Interviewer: What chemical problem does this site on small ribosomal subunit protein uS9 pose for a nanobody?

Designer: It mixes oily side chains with charged residues and loop backbone, so a binder must cover the former without stranding polar groups away from water. All structures and outcomes here are computed, not measured.

Interviewer: The target sequence is: MKAVQPVEKPEEKRDYIYAVGRRKSAVARVRLFTEGTGSFTVNKKSVEAYFSTFESQKIAREALEKIEAKGIYDVSAYVKGGGVAGQADAVRLGIARALVKFNEDFRKPMRASGFLTRDPRVKERKKPGLKRARRAPQFSKR

The starting nanobody is: DVQLQASGGGSVQAGGSLRLSCVASQNVTMSKAAGWYRQVPGSQRERVALIVLSVPQYAGSVEGRFTISRDNAKNSIYLQMNNLKPEDSAVYYCRAGSEPPYWGQGTQVTVSS

A model of the two together, with the target as the first chain:
Amino acid sequence: MKAVQPVEKPEEKRDYIYAVGRRKSAVARVRLFTEGTGSFTVNKKSVEAYFSTFESQKIAREALEKIEAKGIYDVSAYVKGGGVAGQADAVRLGIARALVKFNEDFRKPMRASGFLTRDPRVKERKKPGLKRARRAPQFSKR
Amino acid sequence: DVQLQASGGGSVQAGGSLRLSCVASQNVTMSKAAGWYRQVPGSQRERVALIVLSVPQYAGSVEGRFTISRDNAKNSIYLQMNNLKPEDSAVYYCRAGSEPPYWGQGTQVTVSS
Repeated sequence: MKAVQPVEKPEEKRDYIYAVGRRKSAVARVRLFTEGTGSFTVNKKSVEAYFSTFESQKIAREALEKIEAKGIYDVSAYVKGGGVAGQADAVRLGIARALVKFNEDFRKPMRASGFLTRDPRVKERKKPGLKRARRAPQFSKR
Repeated sequence: DVQLQASGGGSVQAGGSLRLSCVASQNVTMSKAAGWYRQVPGSQRERVALIVLSVPQYAGSVEGRFTISRDNAKNSIYLQMNNLKPEDSAVYYCRAGSEPPYWGQGTQVTVSS
């Protein structure tokens, strides 16, 4: 009789919400665990071990940080294709989509941050409509 | 240091209602992630209800019966518990923040059949 082996990592029997994020050639298959403690892995490595640049690590975490769920939700992402920046964007989109699947009320903050599109919309201050052509924004605008 | 004060527990018959309150000593902590957990002696603490940003979530066993709410002006969260069942008996702990979380000292809820 074989000794009882530990079951593979925590995600094998845990409920999760699945979503996919894409950016150019990069694909991120994301599992979101809302009963978690803040674990975040990419291809079975910590996000810090997988992404070598601080910028990519930050991008990958942005959706959870926007809703302040670091330390609360777990993420396991499996990425392939594209470059590192595209993979980080794909992870962010996948997490945002999983959050919306979990609860539709997350859609508004994810959309406002631009995390639900492959071409992220700018979280700009509202630009005043031009009242006259030559009143340009000062750009205001910027 | 953030301190959380939980209150509102007590004894009630099955089918009854209770309202739990939790007040934090610092305003900013309750405006973030906050929620309620419960623990029966000998078991692990389980999540009951949580607000992340403005989105509530509930354990399946309490959905439809419990409602979490937040009053940022009073730096407080609440748990309205309706249609209570004996299996809801536990010590209820409030939680605020995310890294690190802060915990209240708990309030006992006892539901008689």

Numbering is sequential along each chain, and replacements are always in the binder. Describe the predicted binding consequence of lysine 32 to tyrosine.

Designer: Essentially none. This CDR1 residue trades a salt bridge with target Glu68 for packing against Lys66 and Ile67, suggesting the bridge is replaceable. The parent sequence, our running best, keeps lysine.

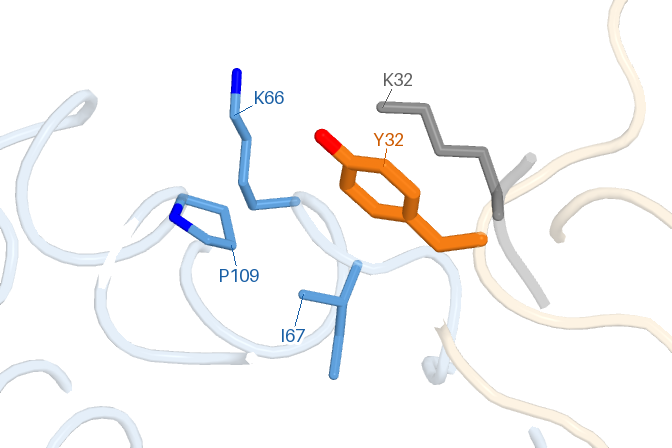
Lysine 32 to tyrosine, with the old side chain gray, the new one orange, and target Lys66, Ile67 and Pro109 blue. Dashes in these pictures mark polar contacts in a single prediction; only those that persist from model to model count as bonds in the text.

Interviewer: What's the predicted effect of proline 100 to aspartate?

Designer: Positive, so it carries forward. Neither version of this CDR3 residue holds a target contact. Binder Leu50 gains packing against target Ile72, but the cause of the improvement is unclear.

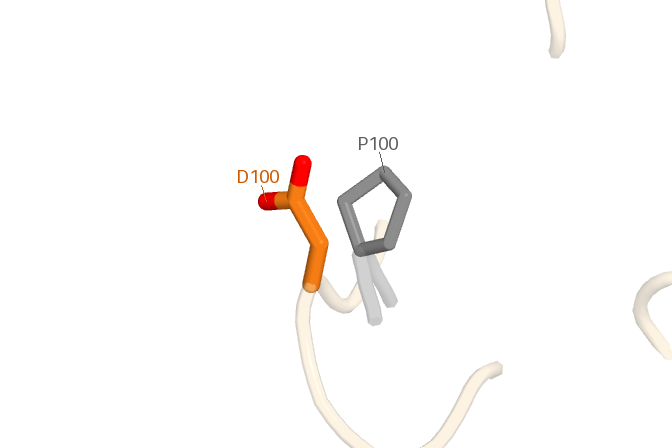
Proline 100 to aspartate, with no target residue close enough to draw.

Interviewer: Before I order valine 52 to phenylalanine, does it hurt binding?

Designer: Yes, predicted binding suffers. In CDR2, valine rests against target Ile67 and Phe106. The ring also reaches Glu68, Ala69, Ile72 and Tyr73, but may crowd the site. Valine stays.

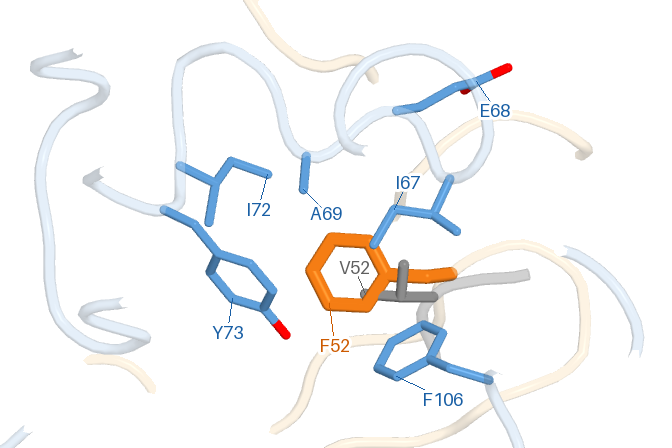
Valine 52 to phenylalanine, with target Ile67, Ile72, Tyr73 and Phe106.

Interviewer: Describe the consequence of alanine 33 to glutamine.

Designer: A large predicted decline. This CDR1 alanine grazes target Glu68 and Ile72, and glutamine leaves no reliable bound arrangement. A long polar group probably fits poorly, so alanine remains.

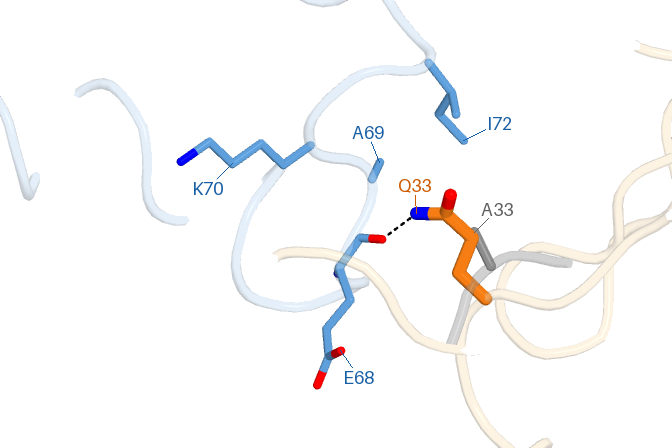
Alanine 33 to glutamine, with target Glu68, Ala69, Lys70 and Ile72.

Interviewer: What's the combined effect of serine 31 to alanine, serine 54 to threonine and serine 98 to glycine?

Designer: Positive, by prediction, and all three join the parent sequence. Position 31 still has no lasting contact, while Thr54 brushes target Asp105. Position 98 exchanges packing against target Glu68 for light contact along that loop, and binder Glu99 gains a backbone-to-backbone hydrogen bond with target Lys70. Glycine's flexibility may permit that pairing, though no replacement can be credited alone.

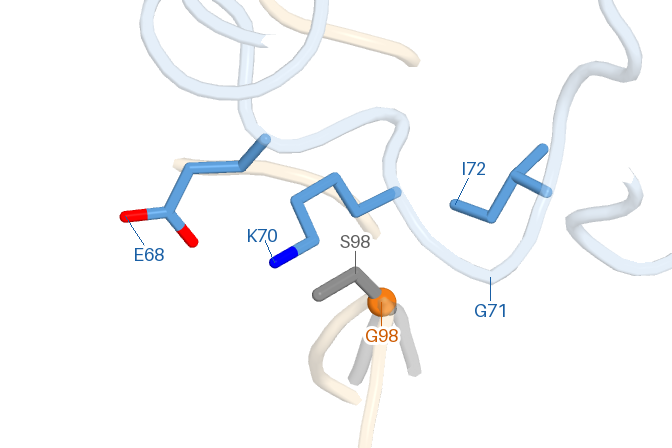
Serine 98 to glycine, with target Glu68, Lys70, Gly71 and Ile72.

Interviewer: Does arginine 95 to asparagine with glutamate 99 to tyrosine hurt?

Designer: Yes, predicted binding suffers badly, and both are dropped. In CDR3, Arg95's light touch on target Gly71 and Ile72 disappears, as do Glu99's salt bridge, packing and backbone bond with target Lys70. Losing that attachment plausibly matters.

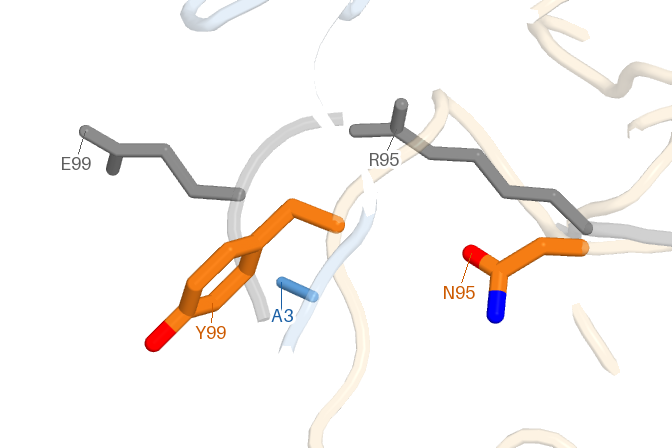
Glutamate 99 to tyrosine and arginine 95 to asparagine, with target Ala3.

Interviewer: Describe the consequence of arginine 95 to glycine, glycine 98 to proline and glutamate 99 to aspartate.

Designer: A predicted decline, so none stays. Pro98 meets target Gly71, but binder positions 95 and 99 disengage, and Val52 loses target Tyr73. Relocating flexibility and stiffness may reshape CDR3.

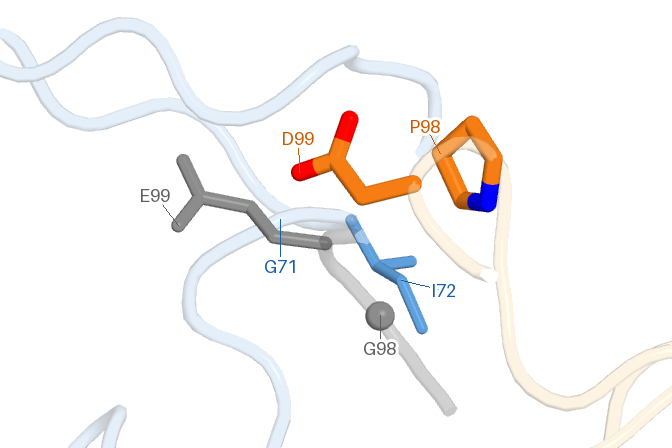
Glycine 98 to proline and glutamate 99 to aspartate, with target Gly71 and Ile72.

Interviewer: What's the effect of valine 52 to leucine with glycine 98 to tyrosine?

Designer: Strongly negative in the prediction. Leucine keeps target Tyr73 and adds Ala69, but loses Ile67 and Phe106. Tyr98 lies against target Glu68, while the backbone bond to Lys70 vanishes. Bulk at either position could be responsible, and neither is kept.

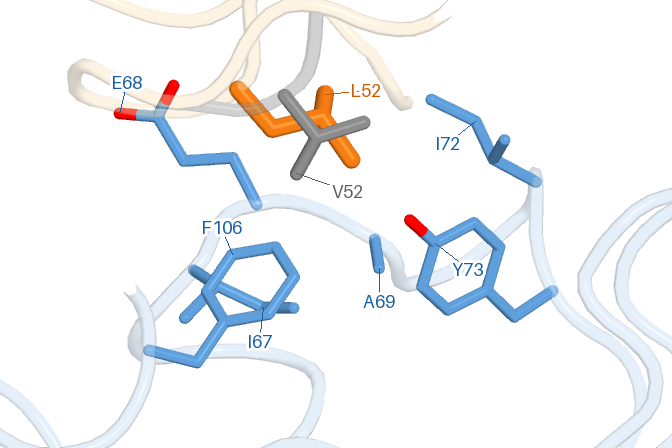
Valine 52 to leucine, with target Ile67, Ala69, Tyr73 and Phe106.

Interviewer: Before I order alanine 33 to valine, does it hurt?

Designer: No, it's predicted to be essentially neutral. Valine sits more firmly against target Glu68 and Ile72, while binder Leu53 loses target Phe106 and Pro109. These changes may cancel. Alanine stays.

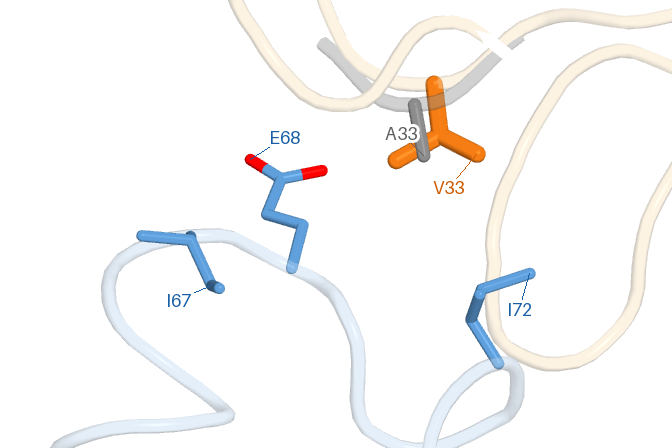
Alanine 33 to valine, with target Ile67, Glu68 and Ile72.

Interviewer: Describe the consequence of lysine 32 to threonine, leucine 50 to alanine and glycine 98 to aspartate.

Designer: A computed decline, leaving the parent sequence unchanged. Thr32 swaps the salt bridge to target Glu68 for a hydrogen bond, and Ala50, like leucine, skims target Ile72. Asp98 hydrogen-bonds to the target backbone from Ala69 to Gly71, but binder Gln57 and Glu99 lose their bonds to the backbone of target Thr34 and Lys70. New hydrogen bonds may not repay the cost of stripping water from a charge.

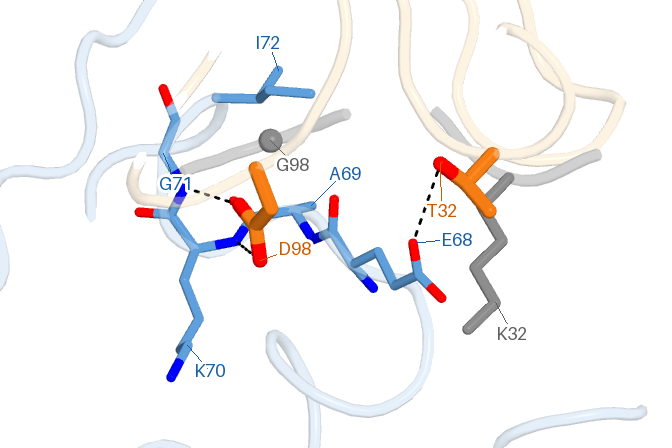
Glycine 98 to aspartate and lysine 32 to threonine, with target Glu68 through Ile72.

Interviewer: What's the effect of valine 52 to glutamate with leucine 53 to methionine?

Designer: Strongly negative, as modelled, and both are discarded. The original pair covers target Ile67, Tyr73, Phe106 and Pro109, whereas the variant cannot be placed confidently. I suspect the charge against this oily surface, although methionine's role isn't separated.

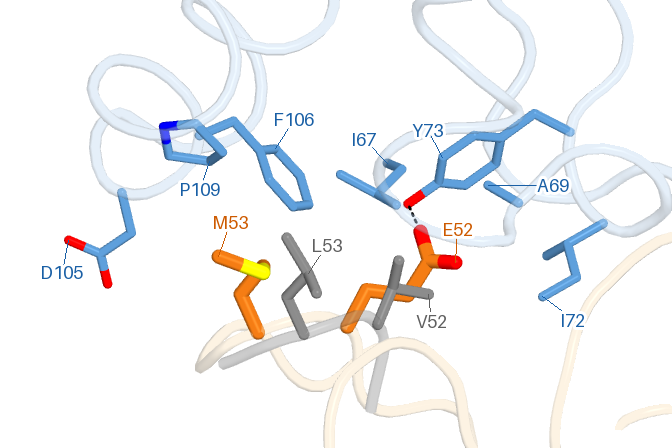
Valine 52 to glutamate and leucine 53 to methionine, with target Ile67, Tyr73, Phe106 and Pro109.

Interviewer: Does combining leucine 53 to isoleucine, arginine 95 to asparagine and glycine 98 to arginine hurt?

Designer: Yes, expected binding suffers, so none is retained. Isoleucine, branching closer to the backbone, keeps target Ile67 and Pro109 but loses Phe106. Asn95 and Arg98 find no stable partner, and the backbone bond to target Lys70 goes. Either CDR could account for the decline.

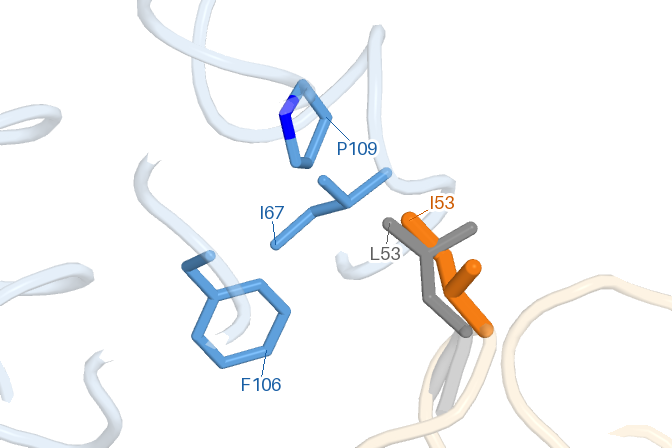
Leucine 53 to isoleucine, with target Ile67, Phe106 and Pro109.

Interviewer: Describe the consequence of leucine 50 to phenylalanine with glutamate 99 to leucine.

Designer: A predicted decline, and neither carries forward. Phe50 makes fuller contact with target Ile72. Leu99 lies against target Lys70 and Gly71 without the salt bridge or backbone bond, so added packing apparently fails to replace those polar links.

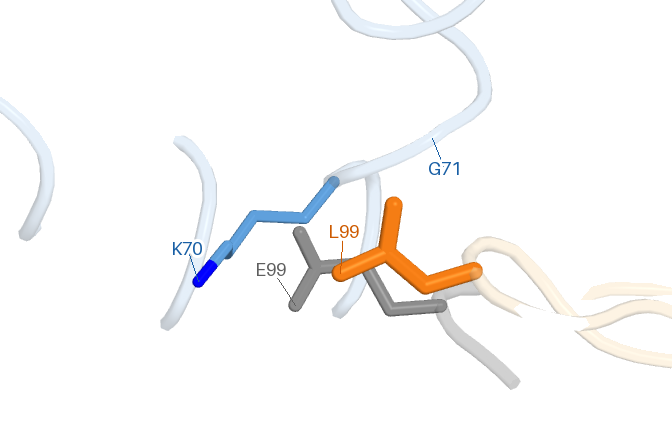
Glutamate 99 to leucine, with target Lys70 and Gly71.

Interviewer: What's the effect of leucine 53 to tyrosine with glutamate 99 to aspartate?

Designer: Positive in the prediction, and both enter the parent sequence. Tyrosine keeps target Ile67, Phe106 and Pro109 and adds Asp105; a ring with a polar tip may suit this oily patch's charged edge. The shorter Asp99 loses the salt bridge but retains packing and backbone pairing with target Lys70. It disengaged alongside binder Gly95 and Pro98, so its surroundings seem important. This trial isolates neither replacement.

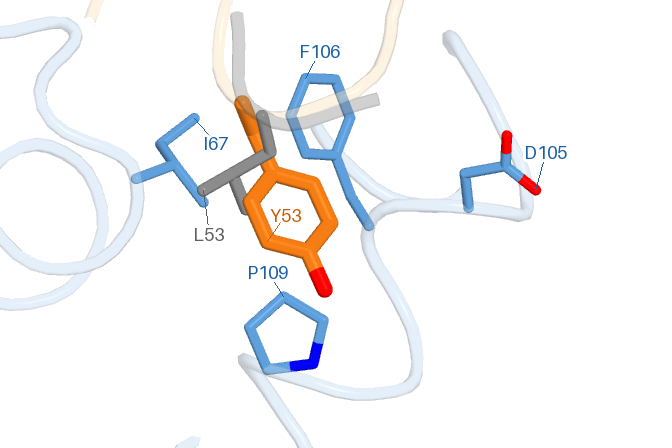
Leucine 53 to tyrosine, with target Ile67, Asp105, Phe106 and Pro109.

Interviewer: Before I order alanine 59 to tryptophan, does it hurt?

Designer: Yes, predicted binding suffers greatly. This CDR2 alanine has no persistent contact, while tryptophan reaches target Glu35. That added contact doesn't explain the loss. Alanine stays.

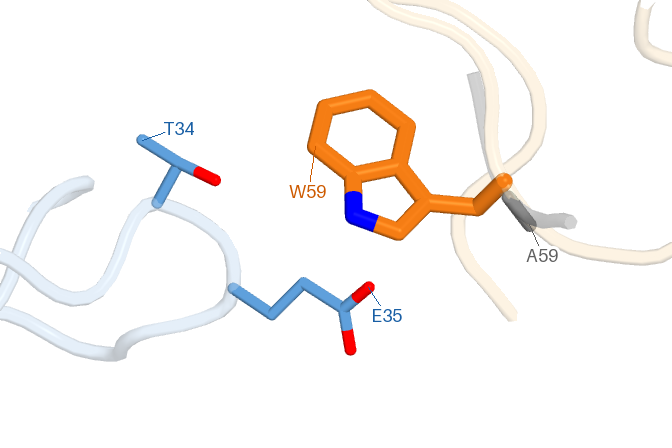
Alanine 59 to tryptophan, with target Thr34 and Glu35.

Interviewer: Describe the consequence of valine 52 to arginine.

Designer: A steep predicted decline, so valine remains. It nestles among target Ile67, Ala69, Ile72, Tyr73 and Phe106, whereas arginine yields no dependable complex. Both length and charge probably clash with this hydrophobic site.

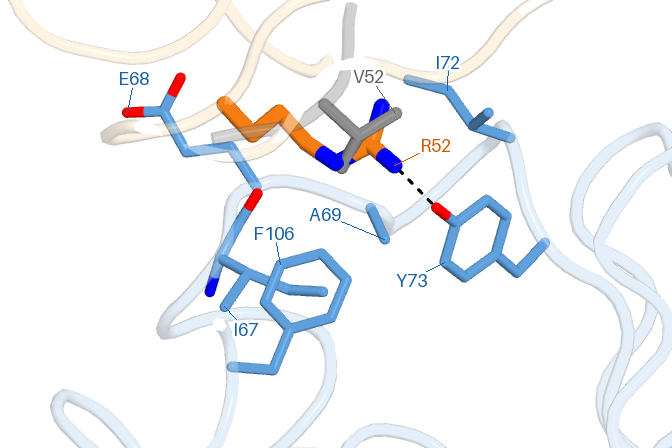
Valine 52 to arginine, with target Ile67, Ala69, Ile72, Tyr73 and Phe106.

Interviewer: Which design is best overall?

Designer: It carries Ala31, Tyr53, Thr54, Gly98, Asp99 and Asp100, has a confidently modelled interface, and is predicted to bind far better than the start. Its sequence is: DVQLQASGGGSVQAGGSLRLSCVASQNVTMAKAAGWYRQVPGSQRERVALIVYTVPQYAGSVEGRFTISRDNAKNSIYLQMNNLKPEDSAVYYCRAGGDDPYWGQGTQVTVSS

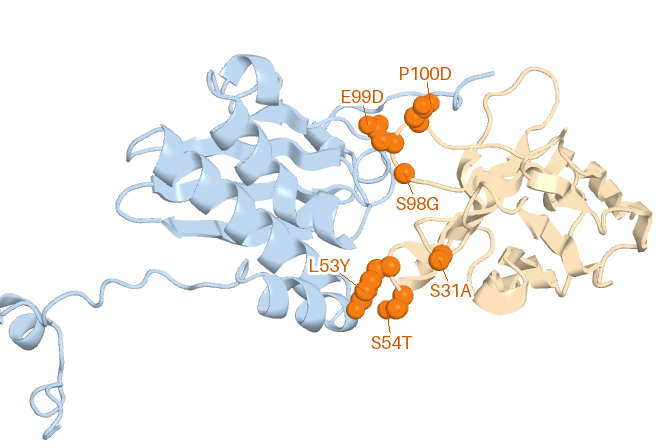
The final complex, with the target pale blue, the binder pale orange and changed side chains as orange spheres.

Interviewer: What does this target want from a binder?

Designer: The predictions favor compact, nonpolar Val52 against the target patch around Ile67 and Phe106, extended by Tyr53 and Val55. In CDR3 they favor Gly98 beside an acidic residue 99 whose backbone pairs with target Lys70, with or without a salt bridge. Binder Arg47 and Gln57 add hydrogen bonds to the backbone of target Thr34, though alternatives there are untested.

They disfavor bulk or charge at binder position 52, glutamine at 33 and tryptophan at 59. Less certainly, since those replacements come in groups, they disfavor removing Arg95, enlarging Gly98 or making position 99 hydrophobic. Extra contacts alone do not reliably improve predicted binding.